Biochemist: A phenylalanine sits in the middle of this site, where a helical surface meets a strand of an ABM domain-containing protein from Bacteroidales.

The target sequence is: MIRLNVFVRVNETNREKAIEAAKELTACSLKEEGCIAYDTFESSTRRDVFMICETWQNAEVLAAHEKTAHFAQYVGIIQELAEMKLEKFEF

The starting minibinder is: RSRKEKLKRYARANLSPEIRGKLYAAFYPAMNNGTLDEMSYEEIAAELREHGLAEYVEEFIEVIAQ

The predicted pose of the binder on its target:
């Protein structure tokens, strides 16, 4: 299985739009085959930080996820508005 | 200037939101794990072609080469 932790740092001006995109991305991703877990979490101590936590069955389904229209749409919004840092783990 | 900043500046100024999203999707791991600056021009061109962005290859290489 593959675990992704995506840390997002976003200023106050862009925060609402970035989180809305992450919510939409979460809703779409949960419907995908091979999506084991997907959710978005706001930091309780740092207002300019949230994270997206994902678990995928294997690299093949993760690659398919990254080619979906909703990935391009919503990740594109977040990438434009914020800084992302990706951590990837296999288990 | 990192390639990530050059990519975002170019995309913001020249691409529709739809194409911009595809560009960010094509380089998503590399943009967000620090490896984009290490990619060869051949690797960058391959990613663009694989994601349906073949028409942007020459222009994008020129942008990041500056």
């Amino acid at each position: 299985m593959i675990r992704l932790n995506v840390f997002v740092r976003v200023n106050e001006t862009n925060r609402e739009k970035a989180i809305e995109a992450a919510k939409e991305l979460t809703a779409c991703s949960l419907k995908e085959e091979g999506c084991i877990a997907y959710d978005t979490f706001e930091s309780s101590t740092r207002r300019d930080v949230f994270m997206i936590c994902e678990t995928w069955q294997n690299a093949e389904v993760l690659a398919a996820h990254e080619k979906t229209a909703h990935f391009a749409q919503y990740v594109g919004i977040i990438q434009e508005l914020a800084e992302m840092k990706l951590e990837k783990f296999e288990f | 200037r990192s390639r990530k900043e050059k990519l975002k500046r170019y995309a913001r100024a020249n691409l529709s939101p739809e194409i911009r999203g595809k560009l960010y999707a094509a380089f998503y791991p590399a943009m967000n794990n620090g490896t984009l600056d290490e990619m060869s021009y051949e690797e960058i061109a391959a990613e663009l072609r694989e994601h349906g962005l073949a028409e942007y290859v020459e222009e994008f290489i020129e942008v990041i080469a500056q």

How do they fit together?

Structural biologist: All the structures and binding outcomes here are computed predictions, not experimental measurements. The binder's second helix lies across the site, with Ala25 and Tyr28 against that phenylalanine, the target's Phe71. From the same helix, Tyr24 covers target Gly76, Gln79 and Glu80, and Asn32 reaches the strand bearing target Met84 and Leu86. The binder's first and third helices add salt bridges.

Biochemist: Call the best design at any point the template. What happens with the binder mutations Glu5Tyr and Ala25Trp?

Structural biologist: The design is far less likely to bind, by the model, and has no reliable placement. Glu5, in the first helix, has no lasting target contact, whereas Ala25 fits against target Phe71 and Ala72. Tryptophan is probably too bulky there, though the pairing leaves the cause open.

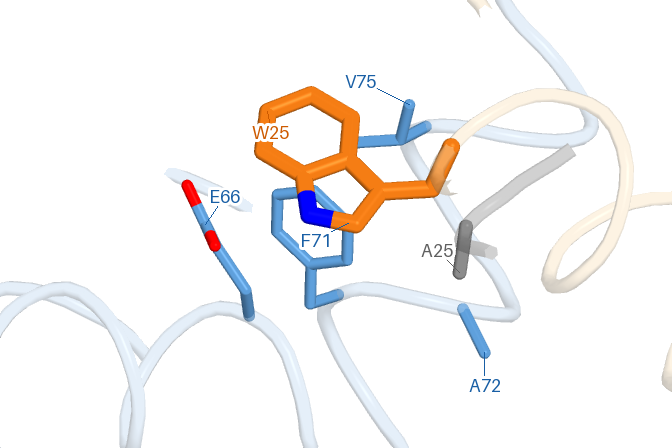
Ala25Trp, with the old side chain in gray, the new one in orange, and target Glu66, Phe71, Ala72 and Val75 in blue. These views use one predicted model apiece and draw its polar contacts as dashes; the text counts only contacts that most of the models share.

Biochemist: What about Asn32Asp alone?

Structural biologist: It is strongly disfavored by the calculation, which finds no convincing complex. Asn32 hydrogen bonds to target Gln79, rests on Met84 and pairs its backbone with that of Leu86. Aspartate has a similar shape, but its side chain cannot donate a hydrogen bond, and its charge may be costly beside the target's methionine.

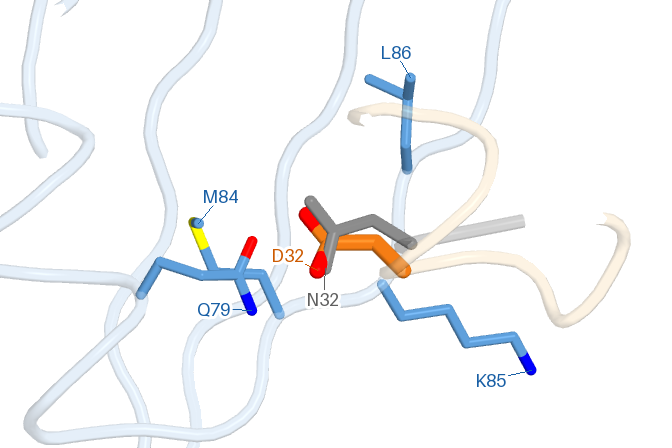
Asn32Asp, laid onto the template's pose, with target Gln79, Met84, Lys85 and Leu86.

Biochemist: And Met31Glu with Glu50Lys?

Structural biologist: That comes out far behind in the prediction, with its position uncertain. Met31, in the second helix, leans on target Gln79, while Glu50, in the third, forms a salt bridge with target Lys67. Charging a greasy contact and setting lysine against lysine could each hurt.

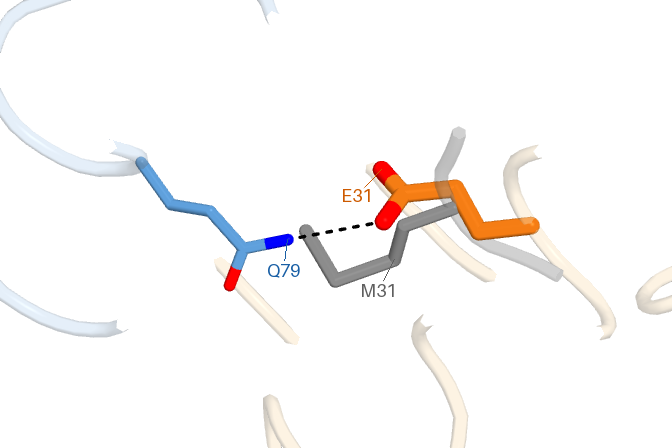
Met31Glu beside target Gln79.

Biochemist: How does Lys4Thr fare?

Structural biologist: It is a much poorer predicted binder, with no dependable docking. Lys4 reaches from the first helix to make a salt bridge with target Glu83. Threonine is short, neutral and less suited to helices, so it may cost both that attraction and local stability.

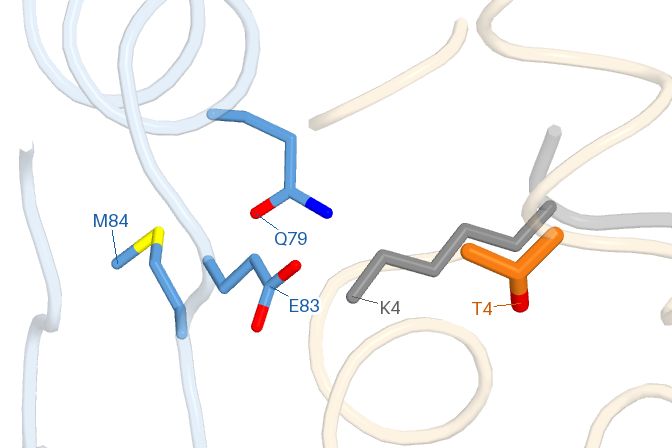
Lys4Thr with target Gln79, Glu83 and Met84.

Biochemist: What do Arg20Tyr and Met31His do together?

Structural biologist: The design is predicted to bind far worse and cannot be placed with confidence. Arg20, in the second helix, only grazes target Glu80, but its charge may still help near that acid. Histidine may also fit target Gln79 less well than flexible methionine. The effects cannot be separated.

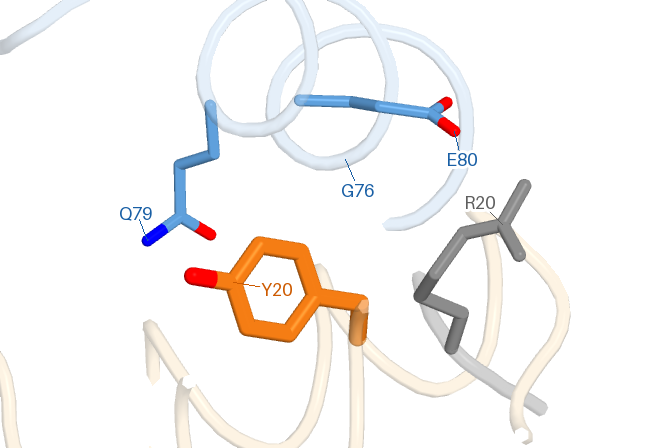
Arg20Tyr with target Gly76, Gln79 and Glu80.

Biochemist: Suppose Arg20Tyr comes with Ala25Val.

Structural biologist: The calculation strongly disfavors that too, leaving the arrangement unresolved. Branched valine may crowd target Phe71 and Ala72 where alanine fits. However, this design and the previous one share Arg20Tyr, so valine cannot take the blame alone.

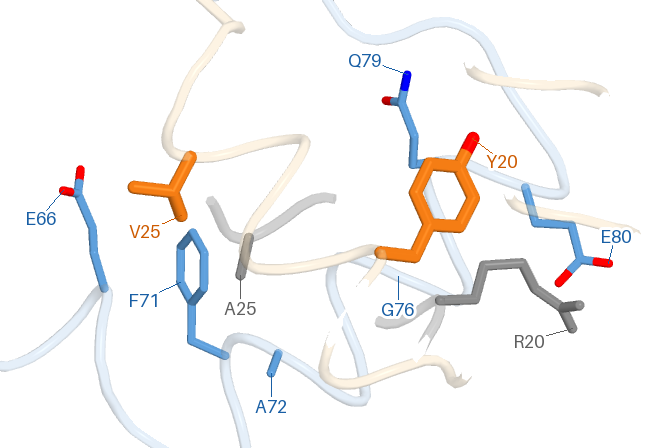
Ala25Val and Arg20Tyr with target Phe71, Ala72, Gly76, Gln79 and Glu80.

Biochemist: And Ala25Arg by itself?

Structural biologist: By the model, it is much less likely to bind, and no clear pose emerges. This isolates position 25, where a long, charged side chain replaces a methyl group lying against target Phe71 and Ala72. I infer that space is tight, which also fits the tryptophan and valine designs.

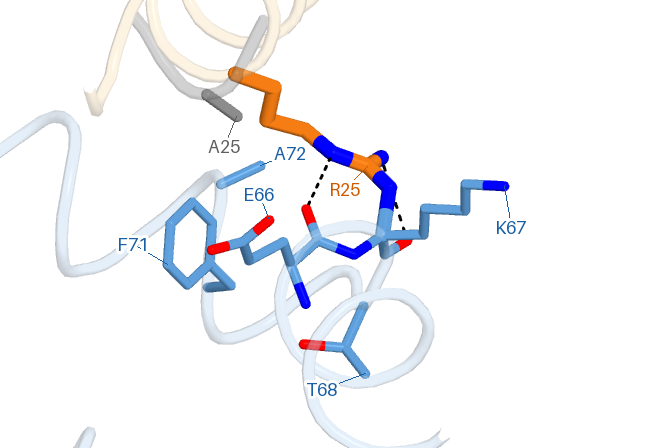
Ala25Arg with target Glu66, Lys67, Thr68, Phe71 and Ala72.

Biochemist: What comes of Arg20Asp plus Gly21Tyr?

Structural biologist: It falls far behind in the prediction, without a trustworthy complex. Gly21 lightly brushes target Ala72 and Gly76, so a tyrosine ring could hold the helices apart. Aspartate at binder position 20 might also repel target Glu80.

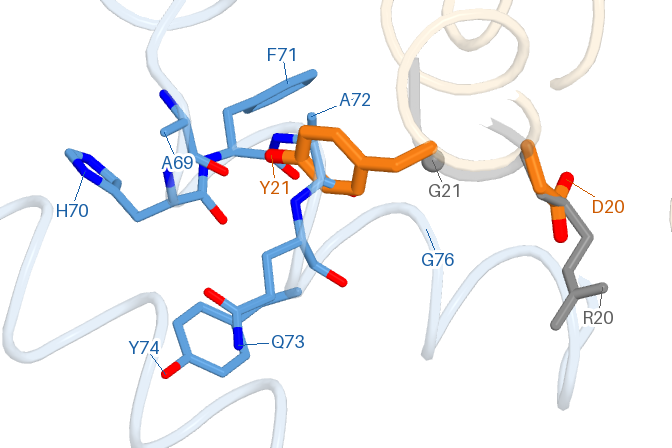
Gly21Tyr and Arg20Asp, laid onto the template's pose, with target residues including Phe71, Ala72, Gln73 and Gly76.

Biochemist: How about Tyr28Arg with Glu50Gly?

Structural biologist: That gives a far poorer predicted binder with no settled position. Tyr28 lies on target Phe71, Val75 and Met84, a hydrophobic patch that probably suits arginine badly. Glycine, meanwhile, gives up the salt bridge to target Lys67 and may loosen the binder's third helix.

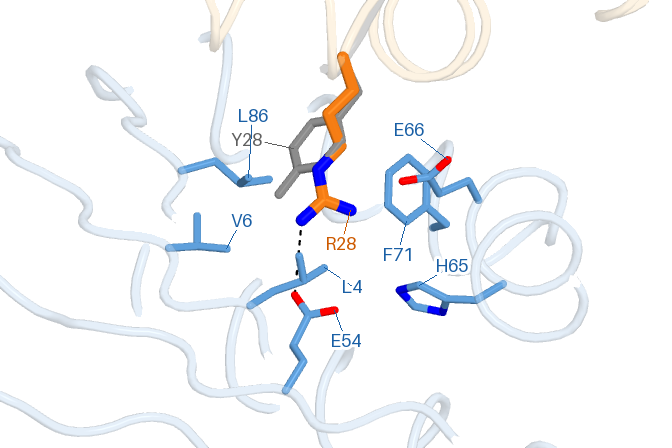
Tyr28Arg with target residues including Leu4, Val6, Glu66, Phe71 and Leu86.

Biochemist: And Arg20Met with Tyr28Ile?

Structural biologist: It is predicted to bind much worse, and its placement is again unreliable. Isoleucine is hydrophobic, but may not span target Phe71, Val75 and Met84 as the ring does. Losing the positive charge near target Glu80 could contribute as well.

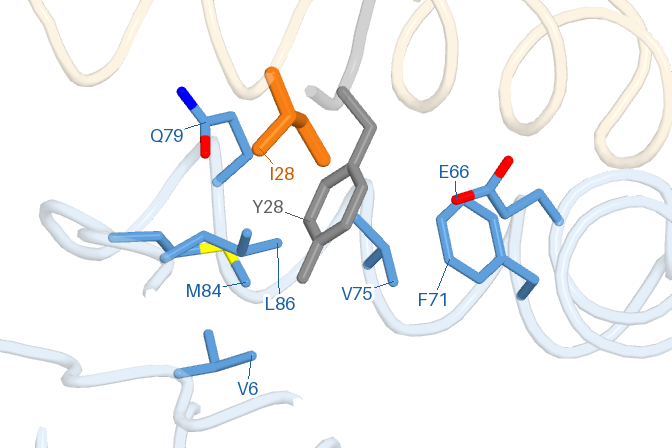
Tyr28Ile with target residues including Phe71, Val75, Met84 and Leu86.

Biochemist: What is the result for Lys22Val and Asn32His?

Structural biologist: The pair is heavily disfavored by the calculation, with no credible docking. Lys22, in the second helix, hardly meets target Ala72, while Asn32 fits closely against target Gln79, Met84 and Leu86. I suspect the larger histidine disturbs that fit, though its effect is not isolated.

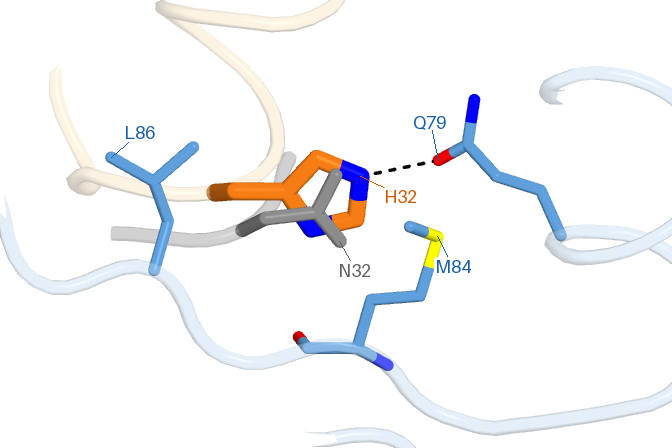
Asn32His with target Gln79, Met84 and Leu86.

Biochemist: What about Pro29Met?

Structural biologist: It comes out far ahead in the prediction and becomes the template. Pro29 only skims target Glu66 and Leu86, whereas methionine settles onto Leu86. It probably extends the hydrophobic contact, and removing proline may also relax the second helix. Elsewhere, binder His51 now rests against target Lys67, while binder Lys8 loses its salt bridge to target Glu83 and binder Met31 eases off target Gln79.

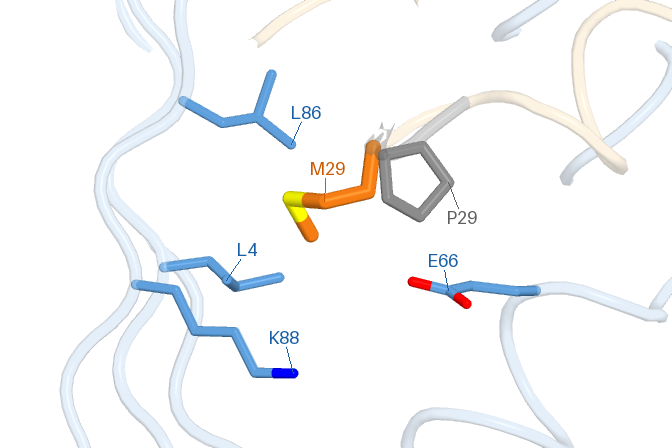
Pro29Met with target Leu4, Glu66, Leu86 and Lys88.

Biochemist: On that template, what do Arg20Gln and His51Gln do?

Structural biologist: They make binding far less likely, by the model. In this template Arg20 has a salt bridge to target Glu80, and His51, in the third helix, lies against target Lys67. Each glutamine keeps only a faint contact, so either loss could matter. Binder Met31 returns to target Gln79 without making up the difference.

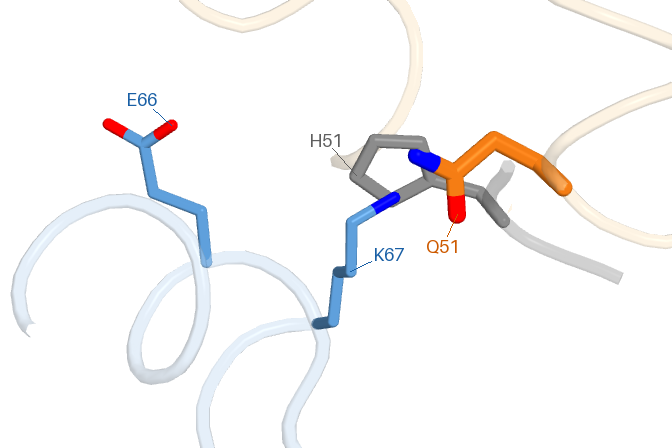
His51Gln with target Glu66 and Lys67.

Biochemist: And Lys22Ile with Glu50Asp?

Structural biologist: That is a poorer predicted binder. Binder position 22 scarcely reaches target Ala72 with either side chain. Asp50 keeps the salt bridge to target Lys67 but loses glutamate's packing against it, while binder Met31 regains target Gln79. The shorter acid may be the cost, or isoleucine may suit the helix less well.

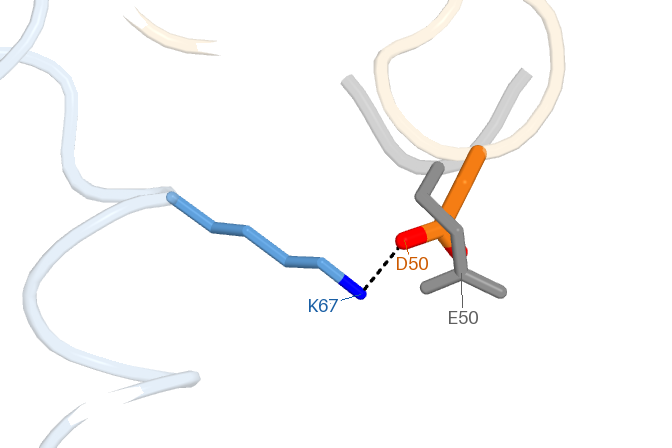
Glu50Asp beside target Lys67.

Biochemist: How does Met31Gln compare?

Structural biologist: It is predicted to bind far worse. Glutamine turns a glancing contact with target Gln79 into a hydrogen bond, but binder Asn32 loses both its own bond to Gln79 and its packing on target Met84. The neighbors seem to compete, so a new hydrogen bond need not be a net gain.

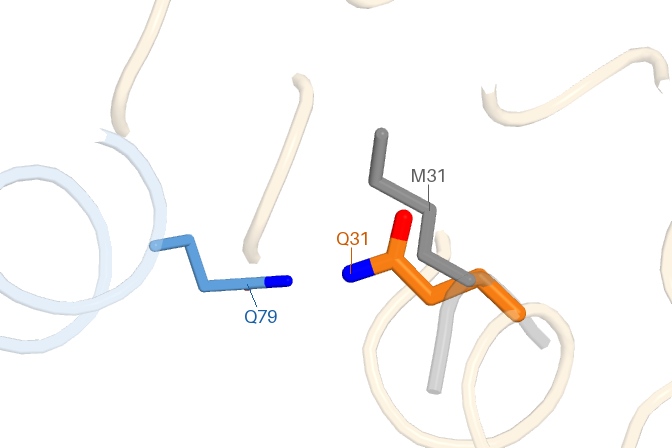
Met31Gln beside target Gln79.

Biochemist: What does Glu55Asp do?

Structural biologist: It comes out about level in the prediction, and the template stays. Neither acid keeps up a target contact from this fourth-helix position, which probably explains the indifference.

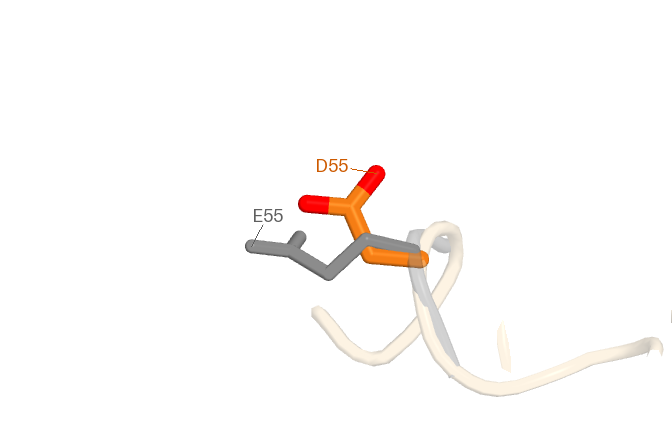
Glu55Asp, with no target residue near enough to draw.

Biochemist: And Lys8Met together with Glu50Asp?

Structural biologist: That design is favored by the calculation, and both mutations join the template. Lys8, in the first helix, hydrogen bonds to the backbone of target Gln79; methionine instead lies along Gln79 and Glu80, plausibly against their nonpolar stems. Binder Met31 also regains its contact with Gln79. Asp50 gives up glutamate's packing and salt bridge, hardly reaching target Lys67. That points to Met8 as the likelier source of the gain, but no design tests it alone.

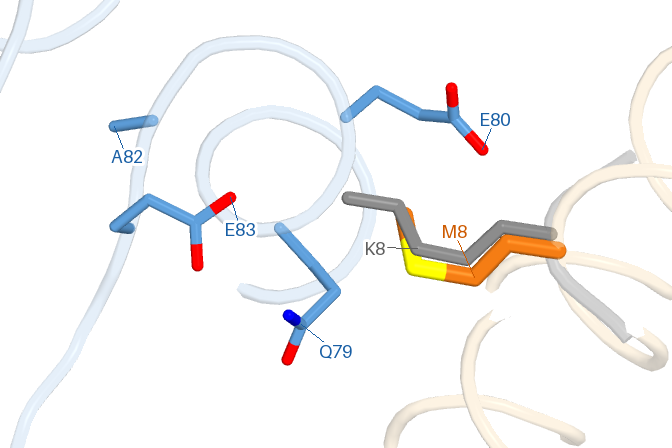
Lys8Met with target Gln79, Glu80, Ala82 and Glu83.

Biochemist: What about Tyr56His?

Structural biologist: It is predicted to bind about as well as the template and is not kept. Neither ring engages the target steadily from the fourth helix. Binder Arg20 gains packing against target Glu80, with no evident benefit.

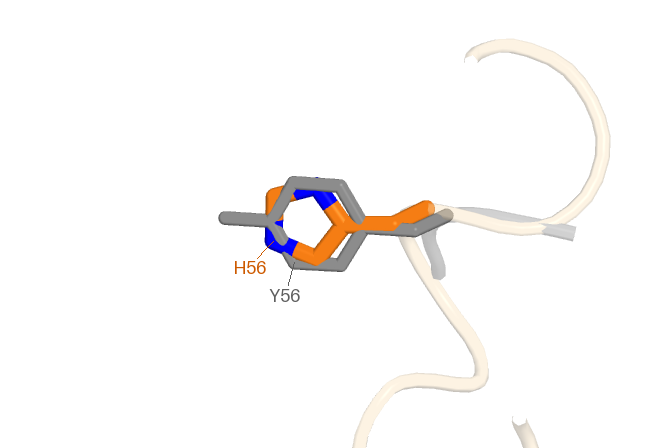
Tyr56His, with no target residue close enough to show.

Biochemist: Which design stands best overall?

Structural biologist: The one carrying Lys8Met, Pro29Met and Glu50Asp. It is a far better predicted binder than the start, with a confidently modelled interface.

Its sequence is: RSRKEKLMRYARANLSPEIRGKLYAAFYMAMNNGTLDEMSYEEIAAELRDHGLAEYVEEFIEVIAQ

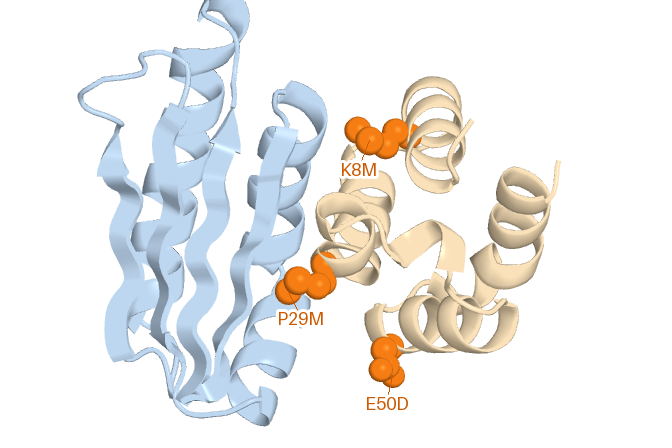
The whole final complex, with the target pale blue, the binder pale orange, and the Lys8Met, Pro29Met and Glu50Asp side chains as orange spheres.

Biochemist: So what does this target want from a binder?

Structural biologist: The predictions favor a closely fitting second helix. That means small Ala25 against target Phe71 and Ala72, probably little bulk at binder position 21, and aromatic Tyr28 over target Phe71, Val75, Met84 and Leu86. The clearest predicted gain is long, hydrophobic Met29, which ends up against target Leu86 and Lys88. Binder position 32 favors a neutral amide that bonds to target Gln79 and fits the strand.

Around target Gln79 and Glu80, the favored design combines packing from binder Met8, Tyr24 and Met31 with salt bridges to Glu80 from binder Arg12 and Arg20, although Tyr24 and Arg12 are never varied. Binder His51 covers target Lys67.

The predictions argue against a large, charged residue at binder position 25, an acid at 32, a competing amide at 31 and, in the starting design, threonine at 4. Replacing Arg20, Tyr28 or His51 also looks risky, though that evidence comes only from paired mutations. The mutations at 55 and 56, away from the target, make little predicted difference.